Mutating a nanobody against an FCP1 homology domain-containing protein

The target is an FCP1 homology domain-containing protein from a marine sediment metagenome.

Target sequence: MKPWIGVDLDGTLAEFHPVDDLNSLSFNPTGIGEPIQLMVDKVKCLLDRGDEVKIFTARVSEEWPERCGASKQDIREAIDNWLLKTFGRLLPVTCTKDSYCIELWDDIARSVVRNTGRIRG

Starting nanobody, numbered sequentially along the chain: QVQLQESGGGLVQAGGSLRLSCTASGRTSGILVMGWFRQAPGKEREFVATVPWRSGITDYADSVKGRFTISRDNAKNTVYLQMNSLKPEDTAVYYCAALVRTPSNPYGSDVYWGQGTQVTVSS

Backbone model:
Amino acid sequence: MKPWIGVDLDGTLAEFHPVDDLNSLSFNPTGIGEPIQLMVDKVKCLLDRGDEVKIFTARVSEEWPERCGASKQDIREAIDNWLLKTFGRLLPVTCTKDSYCIELWDDIARSVVRNTGRIRG
Amino acid sequence: QVQLQESGGGLVQAGGSLRLSCTASGRTSGILVMGWFRQAPGKEREFVATVPWRSGITDYADSVKGRFTISRDNAKNTVYLQMNSLKPEDTAVYYCAALVRTPSNPYGSDVYWGQGTQVTVSS
């Protein structure tokens, strides 16, 4: 296994506007927003350096097929098509962190200072 | 397991037209999406157009909208790119791509690429 950098999809690589209504079945598990080009370019730089990058997204978690009726395959096809159009290649996709994950890029993450209990600004 | 063969490239004057074809062979039953990408000298390969095999709802890069048309013939496993009103900046190697379902990973896909066909638009 090679160390990898996890990069979130919705809100980080792709525009994402959260659903405000709990009764809304309009969350589209296969609908992915437009690429955020500045972030796409940063990830391309990681890839150019030879870093292992994985798309780290809740869209592939087990919960979505049952919540929204879309198959896992439909969801994965949508992600793979988006990656191909945006990056010209596929990237590994996961919703699981393992011991080889060395960095996360995520709009909902809080950075912490290691071993201090402090949140970084 | 999937082979892609492009044809139809060449040299054309600005304002002219070309039609590219790409035929898939091999294990074509899992094709999900086919499309075209291009790579100009010194640039990264960029998206041009795609068509999902079942829905047929096409997508285009902004730079080609209104000038290029992608179409498909599912019976022949063939996708076409009609390129009209060509400009010198359309000069590139055009690659056919296919997104194909992975049998050994039912929740994943593989991408297959053709060898590329040169399109040169002279001013």
């Amino acid at each position: 296994m090679k160390p990898w950098i996890g990069v979130d999809l919705d809100g980080t690589l792709a525009e994402f506007h959260p659903v405000d209504d709990l009764n809304s079945l309009s969350f589209n598990p296969t609908g992915i927003g437009e690429p955020i080009q500045l972030m796409v370019d940063k990830v391309k730089c990681l890839l150019d350096r030879g870093d292992e990058v994985k798309i780290f997204t809740a869209r592939v978690s087990e919960e979505w097929p049952e919540r929204c009726g879309a198959s896992k395959q439909d969801i994965r096809e949508a992600i793979d098509n988006w990656l191909l159009k945006t990056f010209g290649r596929l990237l590994p996709v996961t919703c699981t962190k393992d011991s080889y994950c060395i960095e996360l890029w995520d709009d909902i993450a809080r950075s912490v200072v290691r071993n201090t209990g402090r949140i970084r600004g | 397991q999937v082979q892609l063969q492009e044809s139809g490239g060449g040299l054309v004057q600005a304002g002219g037209s070309l039609r590219l074809s790409c035929t898939a062979s091999g294990r074509t039953s899992g094709i999900l999406v086919m499309g075209w990408f291009r790579q100009a000298p010194g640039k990264e390969r960029e998206f041009v157009a795609t068509v999902p095999w079942r829905s047929g709802i096409t997508d285009y890069a902004d730079s080609v909208k209104g000038r290029f048309t992608i179409s498909r013939d599912n019976a022949k496993n063939t996708v076409y790119l009609q390129m009209n009103s060509l400009k010198p900046e359309d000069t590139a190697v055009y690659y056919c791509a296919a997104l194909v379902r992975t049998p050994s990973n039912p929740y994943g896909s593989d991408v297959y690429w053709g060898q590329g066909t040169q399109v040169t638009v002279s001013s």

All structures and binding changes here come from computation, not measurement.

As a result of mutating valine 33 to threonine in the binder's CDR1, predicted affinity increases. Val33 packs against Asn81 on a target helix. Threonine, similar in shape, keeps that packing and adds a hydrogen bond, probably because its hydroxyl suits the asparagine's amide. Elsewhere, binder Phe37 loses touch with target Lys85, and binder Glu44 no longer sits near the like charge of target Asp48. This mutant becomes the current lead.

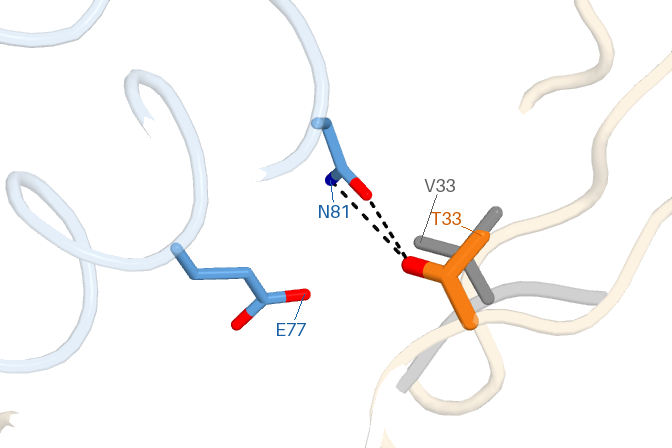
Valine 33 to threonine near target Glu77 and Asn81, with the old side chain gray, the new one orange and target residues blue. These views use one predicted model apiece and draw its polar contacts as dashes; a bond that most other predictions lack is treated as absent in the text.

For the mutant with threonine 33 to isoleucine and serine 104 to threonine, the interface is predicted to bind far worse. No reliable bound structure emerges. Isoleucine lacks the hydroxyl that bonds to target Asn81 and is bulkier, while Ser104 in CDR3 has no lasting target contact. Position 33 is the likelier cause, though neither mutation is tested alone.

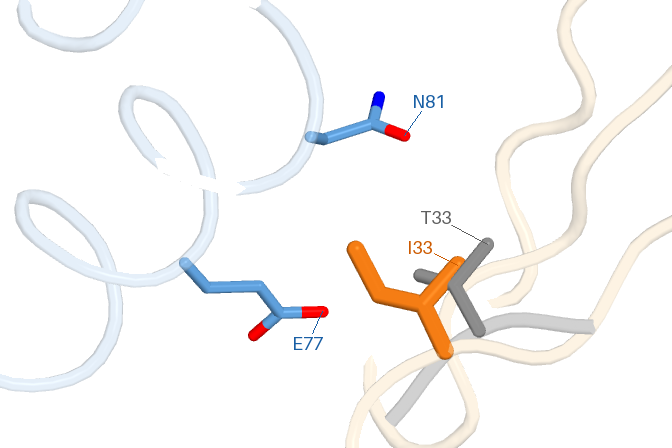
Threonine 33 to isoleucine, beside target Glu77 and Asn81.

Due to leucine 32 to isoleucine, aspartate 59 to asparagine, tyrosine 107 to tryptophan and serine 109 to arginine, the modelled interaction is severely undermined. In the current lead, Leu32 rests on target Glu77, Asp59 forms a salt bridge with target Lys85, Tyr107 lies against target Lys72 and Gln73, and Ser109 hydrogen-bonds to target Asp80. The mutant cannot be placed with confidence. Lost charge at 59 or added bulk in CDR3 could each be responsible.

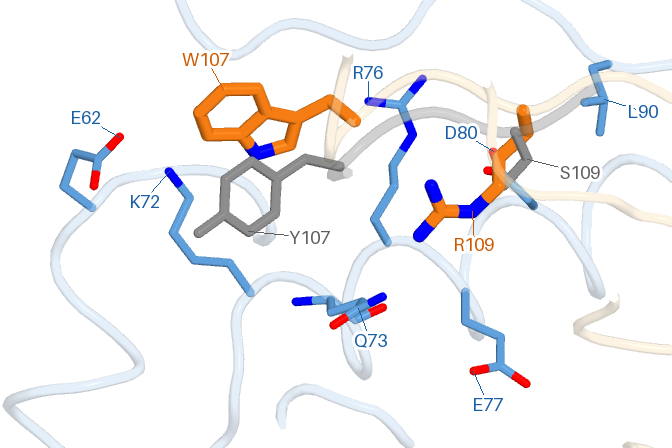
Tyrosine 107 to tryptophan and serine 109 to arginine, overlaid on the lead's pose near target Lys72, Gln73, Arg76 and Asp80.

It would seem that arginine 54 to lysine with threonine 102 to asparagine leaves predicted affinity higher. Arg54 in CDR2 forms salt bridges with target Asp74 and Glu77, whereas the lysine only grazes Asp74. Position 102 in CDR3 has no persistent contact before or after. The contacts do not explain the gain, but both mutations pass into the current lead.

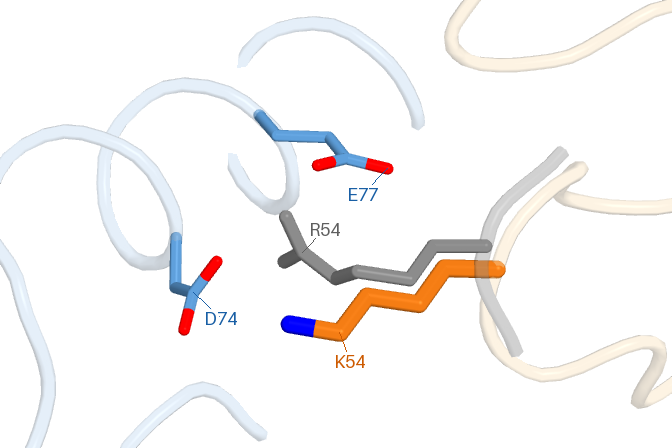
Arginine 54 to lysine, with target Asp74 and Glu77.

If arginine 101 to lysine, tyrosine 107 to threonine, serine 109 to glutamate and valine 111 to tryptophan are introduced, the computed verdict is severe impairment. All lie in CDR3, and the mutant has no convincing pose. Glutamate would bring a negative charge to target Asp80, where serine offers a hydrogen bond. Tryptophan may be too large where Val111 packs on target Leu84 and Leu90. The individual effects cannot be separated.

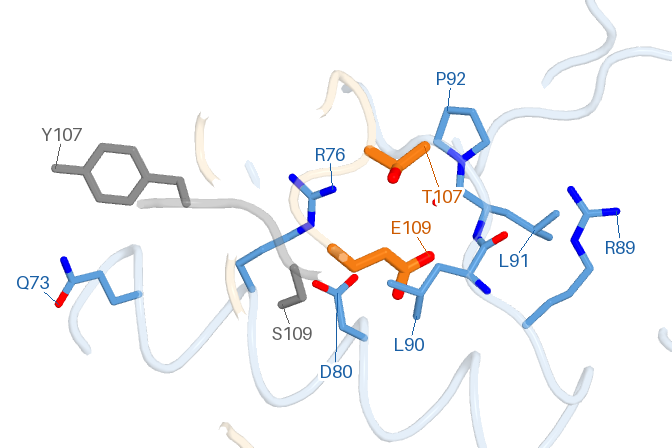
Tyrosine 107 to threonine and serine 109 to glutamate, overlaid on the lead's pose near target Gln73, Arg76, Asp80 and Leu90.

As a result of leucine 99 to tryptophan and serine 109 to lysine, predicted affinity falls sharply. Leu99 in CDR3 nestles against target Asp80, Asn81 and Leu90, and Ser109 also meets Asp80. Lysine might seem a natural partner for that aspartate, but both replacements are much larger and may crowd the site. No dependable complex is found.

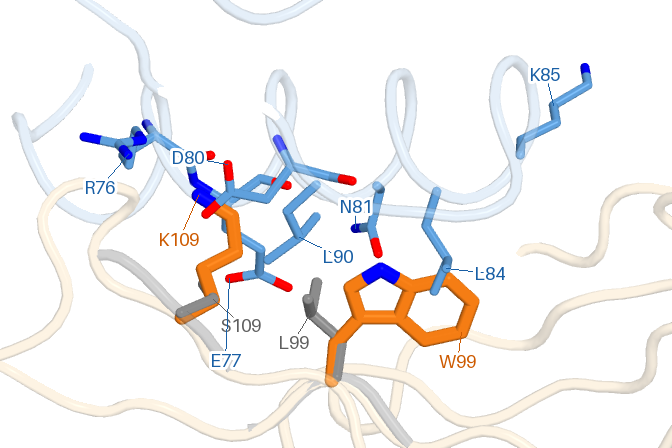
Leucine 99 to tryptophan and serine 109 to lysine, overlaid on the lead's pose around target Asp80, Asn81 and Leu90.

For the mutant with threonine 33 to serine and glycine 108 to aspartate, the modelled interface binds much as before. Serine keeps the hydrogen bond to target Asn81 but gives up the packing. Gly108 in CDR3 only brushes target Arg76 and Asp80, while the aspartate forms a salt bridge with Arg76. Loss and gain may cancel, or both may be minor. Neither mutation is kept.

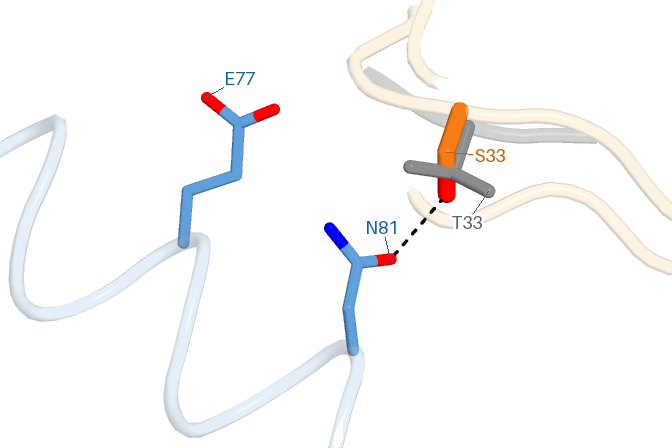
Threonine 33 to serine, next to target Glu77 and Asn81.

Due to leucine 99 to glutamate and arginine 101 to lysine, the predicted interaction is badly undermined, leaving no trustworthy pose. Arg101 makes only glancing contact with target Gln73, and lysine preserves its charge. Suspicion falls more on position 99, where an acid would replace nonpolar packing beside target Asp80 and Leu90.

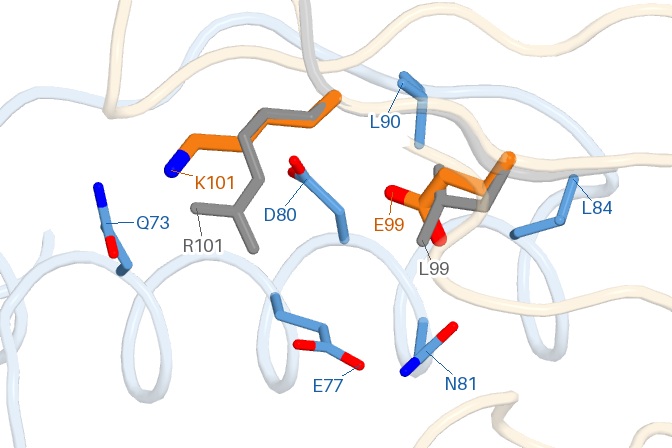
Leucine 99 to glutamate and arginine 101 to lysine, overlaid on the lead's pose near target Gln73, Glu77, Asp80 and Leu90.

It would seem that leucine 32 to isoleucine leaves computed affinity about where it was. Either side chain in CDR1 packs on target Glu77. Binder Arg101 gains a salt bridge to Glu77, while binder Thr33 loses its packing on target Asn81. The current lead stands, and this mutation looks an unlikely cause of the earlier collapse that included it.

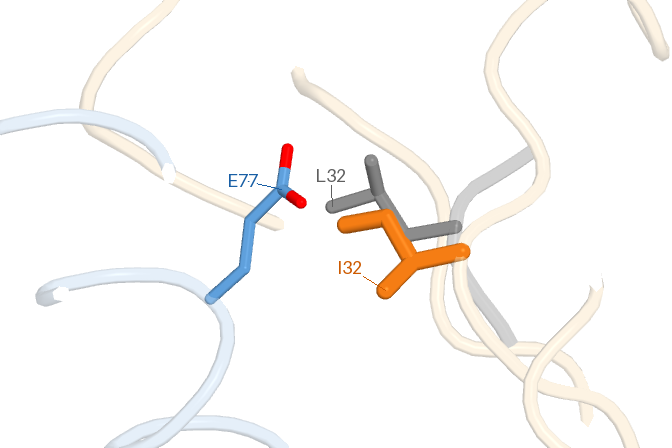
Leucine 32 to isoleucine, beside target Glu77.

If leucine 32 to arginine, lysine 54 to proline, arginine 101 to tyrosine and serine 109 to lysine are introduced, the prediction is a large impairment. The bound arrangement becomes uncertain. Arginine could in principle pair with target Glu77, but it replaces a compact packing group, and proline may distort CDR2. Once again, a long side chain also displaces the serine that bonds to target Asp80. No single culprit can be named.

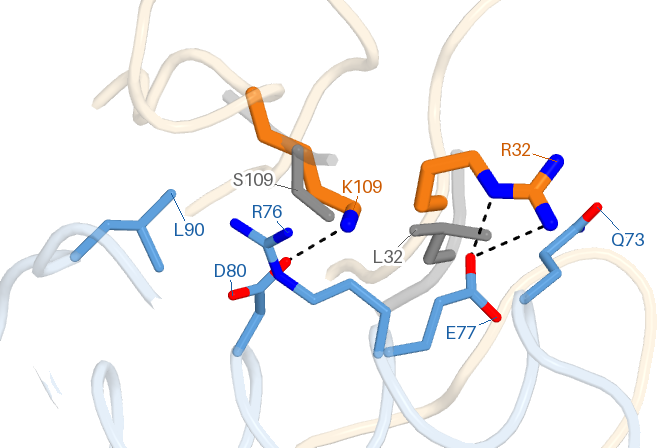
Leucine 32 to arginine and serine 109 to lysine, with target Arg76, Glu77 and Asp80.

As a result of leucine 99 to histidine, predicted affinity drops steeply. This mutation alone is enough to leave the complex without a credible pose. Histidine's flat, polar ring presumably cannot reproduce the fit of leucine's branched hydrocarbon against target Asp80, Asn81 and Leu90.

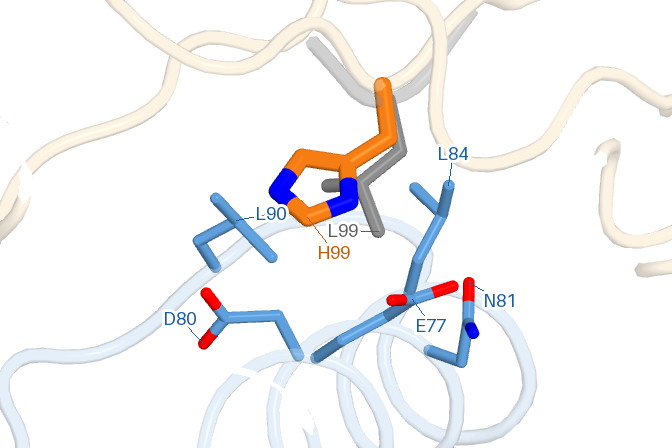
Leucine 99 to histidine, overlaid on the lead's pose among target Asp80, Asn81, Leu84 and Leu90.

For the mutant with lysine 54 to arginine, aspartate 59 to arginine, tyrosine 107 to valine and serine 109 to arginine, the interface is expected to bind far worse. Its placement is unreliable. Position 54 simply reverts to a residue that allowed binding in earlier models. More plausible causes are the charge reversal at 59 in CDR2, which would turn attraction to target Lys85 into repulsion, and the bulk at 109 beside target Asp80.

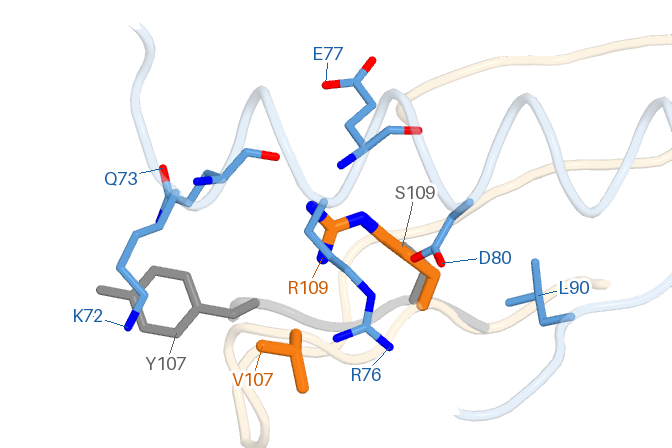
Tyrosine 107 to valine and serine 109 to arginine, overlaid on the lead's pose near target Lys72, Gln73, Arg76 and Asp80.

Due to threonine 33 to asparagine, leucine 99 to phenylalanine, arginine 101 to glutamine and proline 106 to glutamate, the computed interaction is greatly weakened, with no settled pose. Arg101 and Pro106 only skim target Gln73, whereas Thr33 and Leu99 both press on target Asn81. Phenylalanine is nonpolar but differently shaped, which may matter at 99, although the accompanying mutations prevent a firm conclusion.

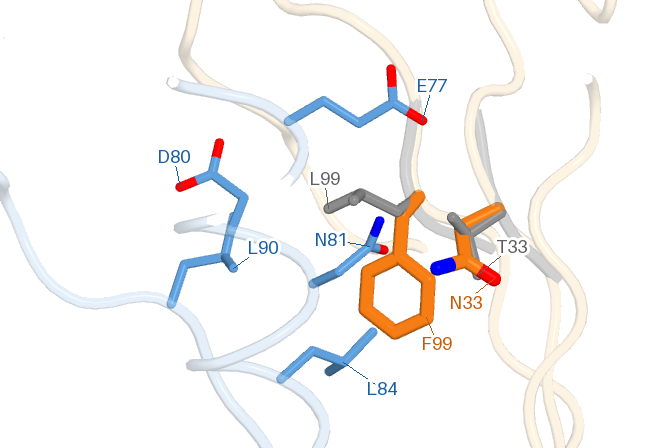
Threonine 33 to asparagine and leucine 99 to phenylalanine, overlaid on the lead's pose near target Asp80, Asn81 and Leu90.

It would seem that leucine 32 to valine, proline 52 to leucine, serine 55 to aspartate and proline 106 to aspartate leave predicted affinity higher. Val32 still packs on target Glu77. In CDR2, Leu52 comes into light contact with target Asn81, while position 55 stays clear of the target. Asp106, like the proline, just reaches target Gln73.

The larger changes occur elsewhere. Binder Thr50 now packs on target Lys85, binder Arg101 forms a salt bridge with Glu77, and the backbone hydrogen bond of binder Tyr107 moves from target Arg76 to Gln73. Replacing the prolines may let the loops settle differently, but no mutation can be credited individually. All four enter the current lead.

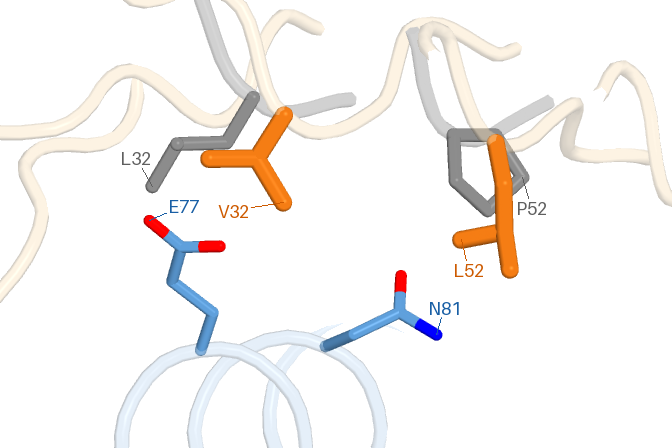
Leucine 32 to valine and proline 52 to leucine, with target Glu77 and Asn81.

If tyrosine 107 to threonine is introduced, the predicted verdict is essentially no change. Threonine still packs on target Lys72 and Arg76, though it loses the packing and backbone hydrogen bond with Gln73. The aromatic ring appears dispensable here. The current lead keeps its tyrosine.

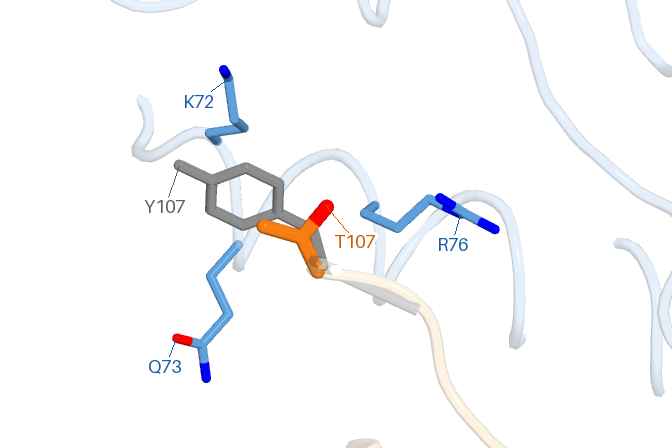
Tyrosine 107 to threonine, against target Lys72, Gln73 and Arg76.

As a result of valine 32 to isoleucine, leucine 99 to isoleucine, glycine 108 to lysine and serine 109 to valine, modelled affinity decreases greatly. No well-defined complex remains. Isoleucine was tolerated at 32 before, but at 99 it branches closer to the backbone than leucine and may fit poorly. Lys108 could repel target Arg76, and Val109 has no hydroxyl for target Asp80. Any of these might contribute.

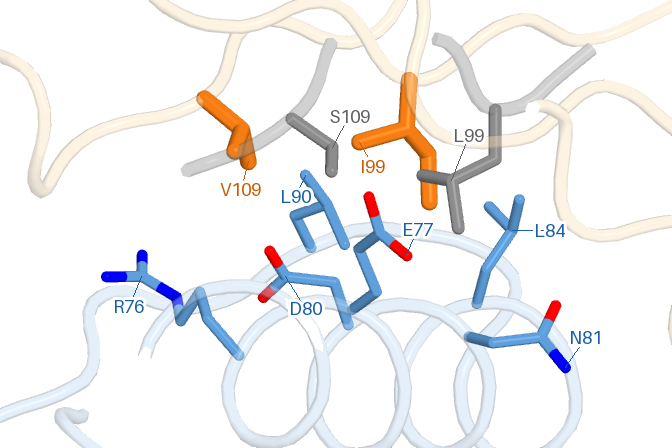
Leucine 99 to isoleucine and serine 109 to valine, near target Asp80, Asn81 and Leu90.

For the mutant with leucine 99 to asparagine, the interface is predicted to bind far worse, again without a reliable pose. Asparagine is close to leucine in size but polar, so size alone seems insufficient for packing on target Asp80, Asn81 and Leu90.

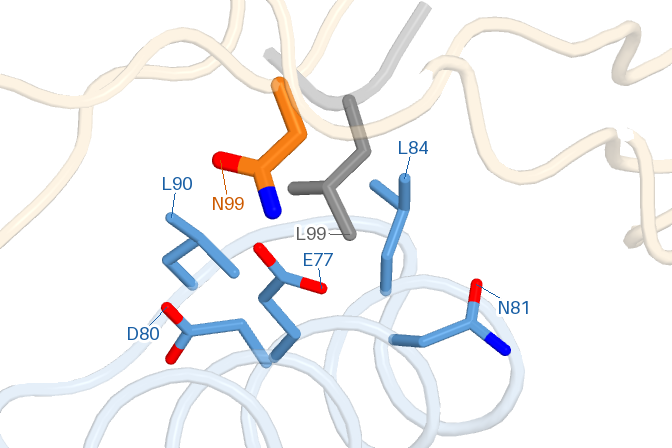
Leucine 99 to asparagine, among target Asp80, Asn81, Leu84 and Leu90.

The best design overall carries Val32, Thr33, Leu52, Lys54, Asp55, Asn102 and Asp106. It is predicted to bind far better than the starting nanobody, with a confidently modelled interface.

Final sequence: QVQLQESGGGLVQAGGSLRLSCTASGRTSGIVTMGWFRQAPGKEREFVATVLWKDGITDYADSVKGRFTISRDNAKNTVYLQMNSLKPEDTAVYYCAALVRNPSNDYGSDVYWGQGTQVTVSS

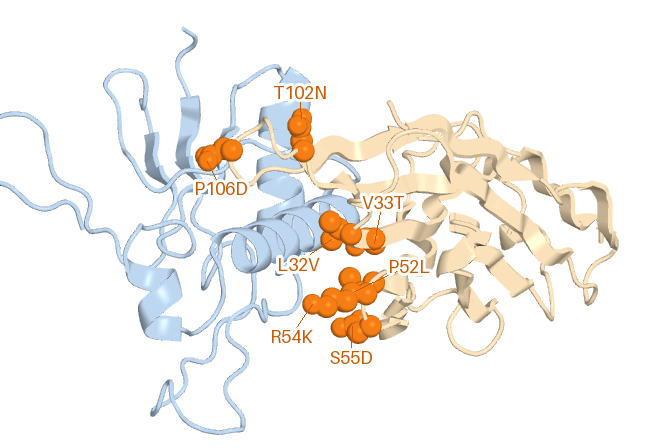
The final complex, with the target pale blue, the binder pale orange and side chains that differ from the start as orange spheres.

The predictions favor a binder that lies along the target's helical surface from Lys72 to Lys85 and reaches Leu90 in a loop. Leucine at binder position 99 has the strongest support: histidine and asparagine each fail alone, and no combination replacing it succeeds. Small, hydroxyl-bearing residues suit the target's polar groups, with Thr33 facing Asn81 and Ser109 facing Asp80. Every mutant that replaces Ser109 fares badly, though always alongside other mutations.

Around this center, the models retain binder Phe37, Val111 and Trp113 as nonpolar cover for target Leu84. Complementary charges pair binder Asp59 with target Lys85, binder Arg101 with target Glu77, and binder Glu44 with target Lys44, though none is tested alone. Position 32 accepts branched nonpolar residues, and 107 accepts tyrosine or threonine. The predictions argue against polar or reshaped side chains at 99, bulk or charge at 109, and probably removing the negative charge at 59.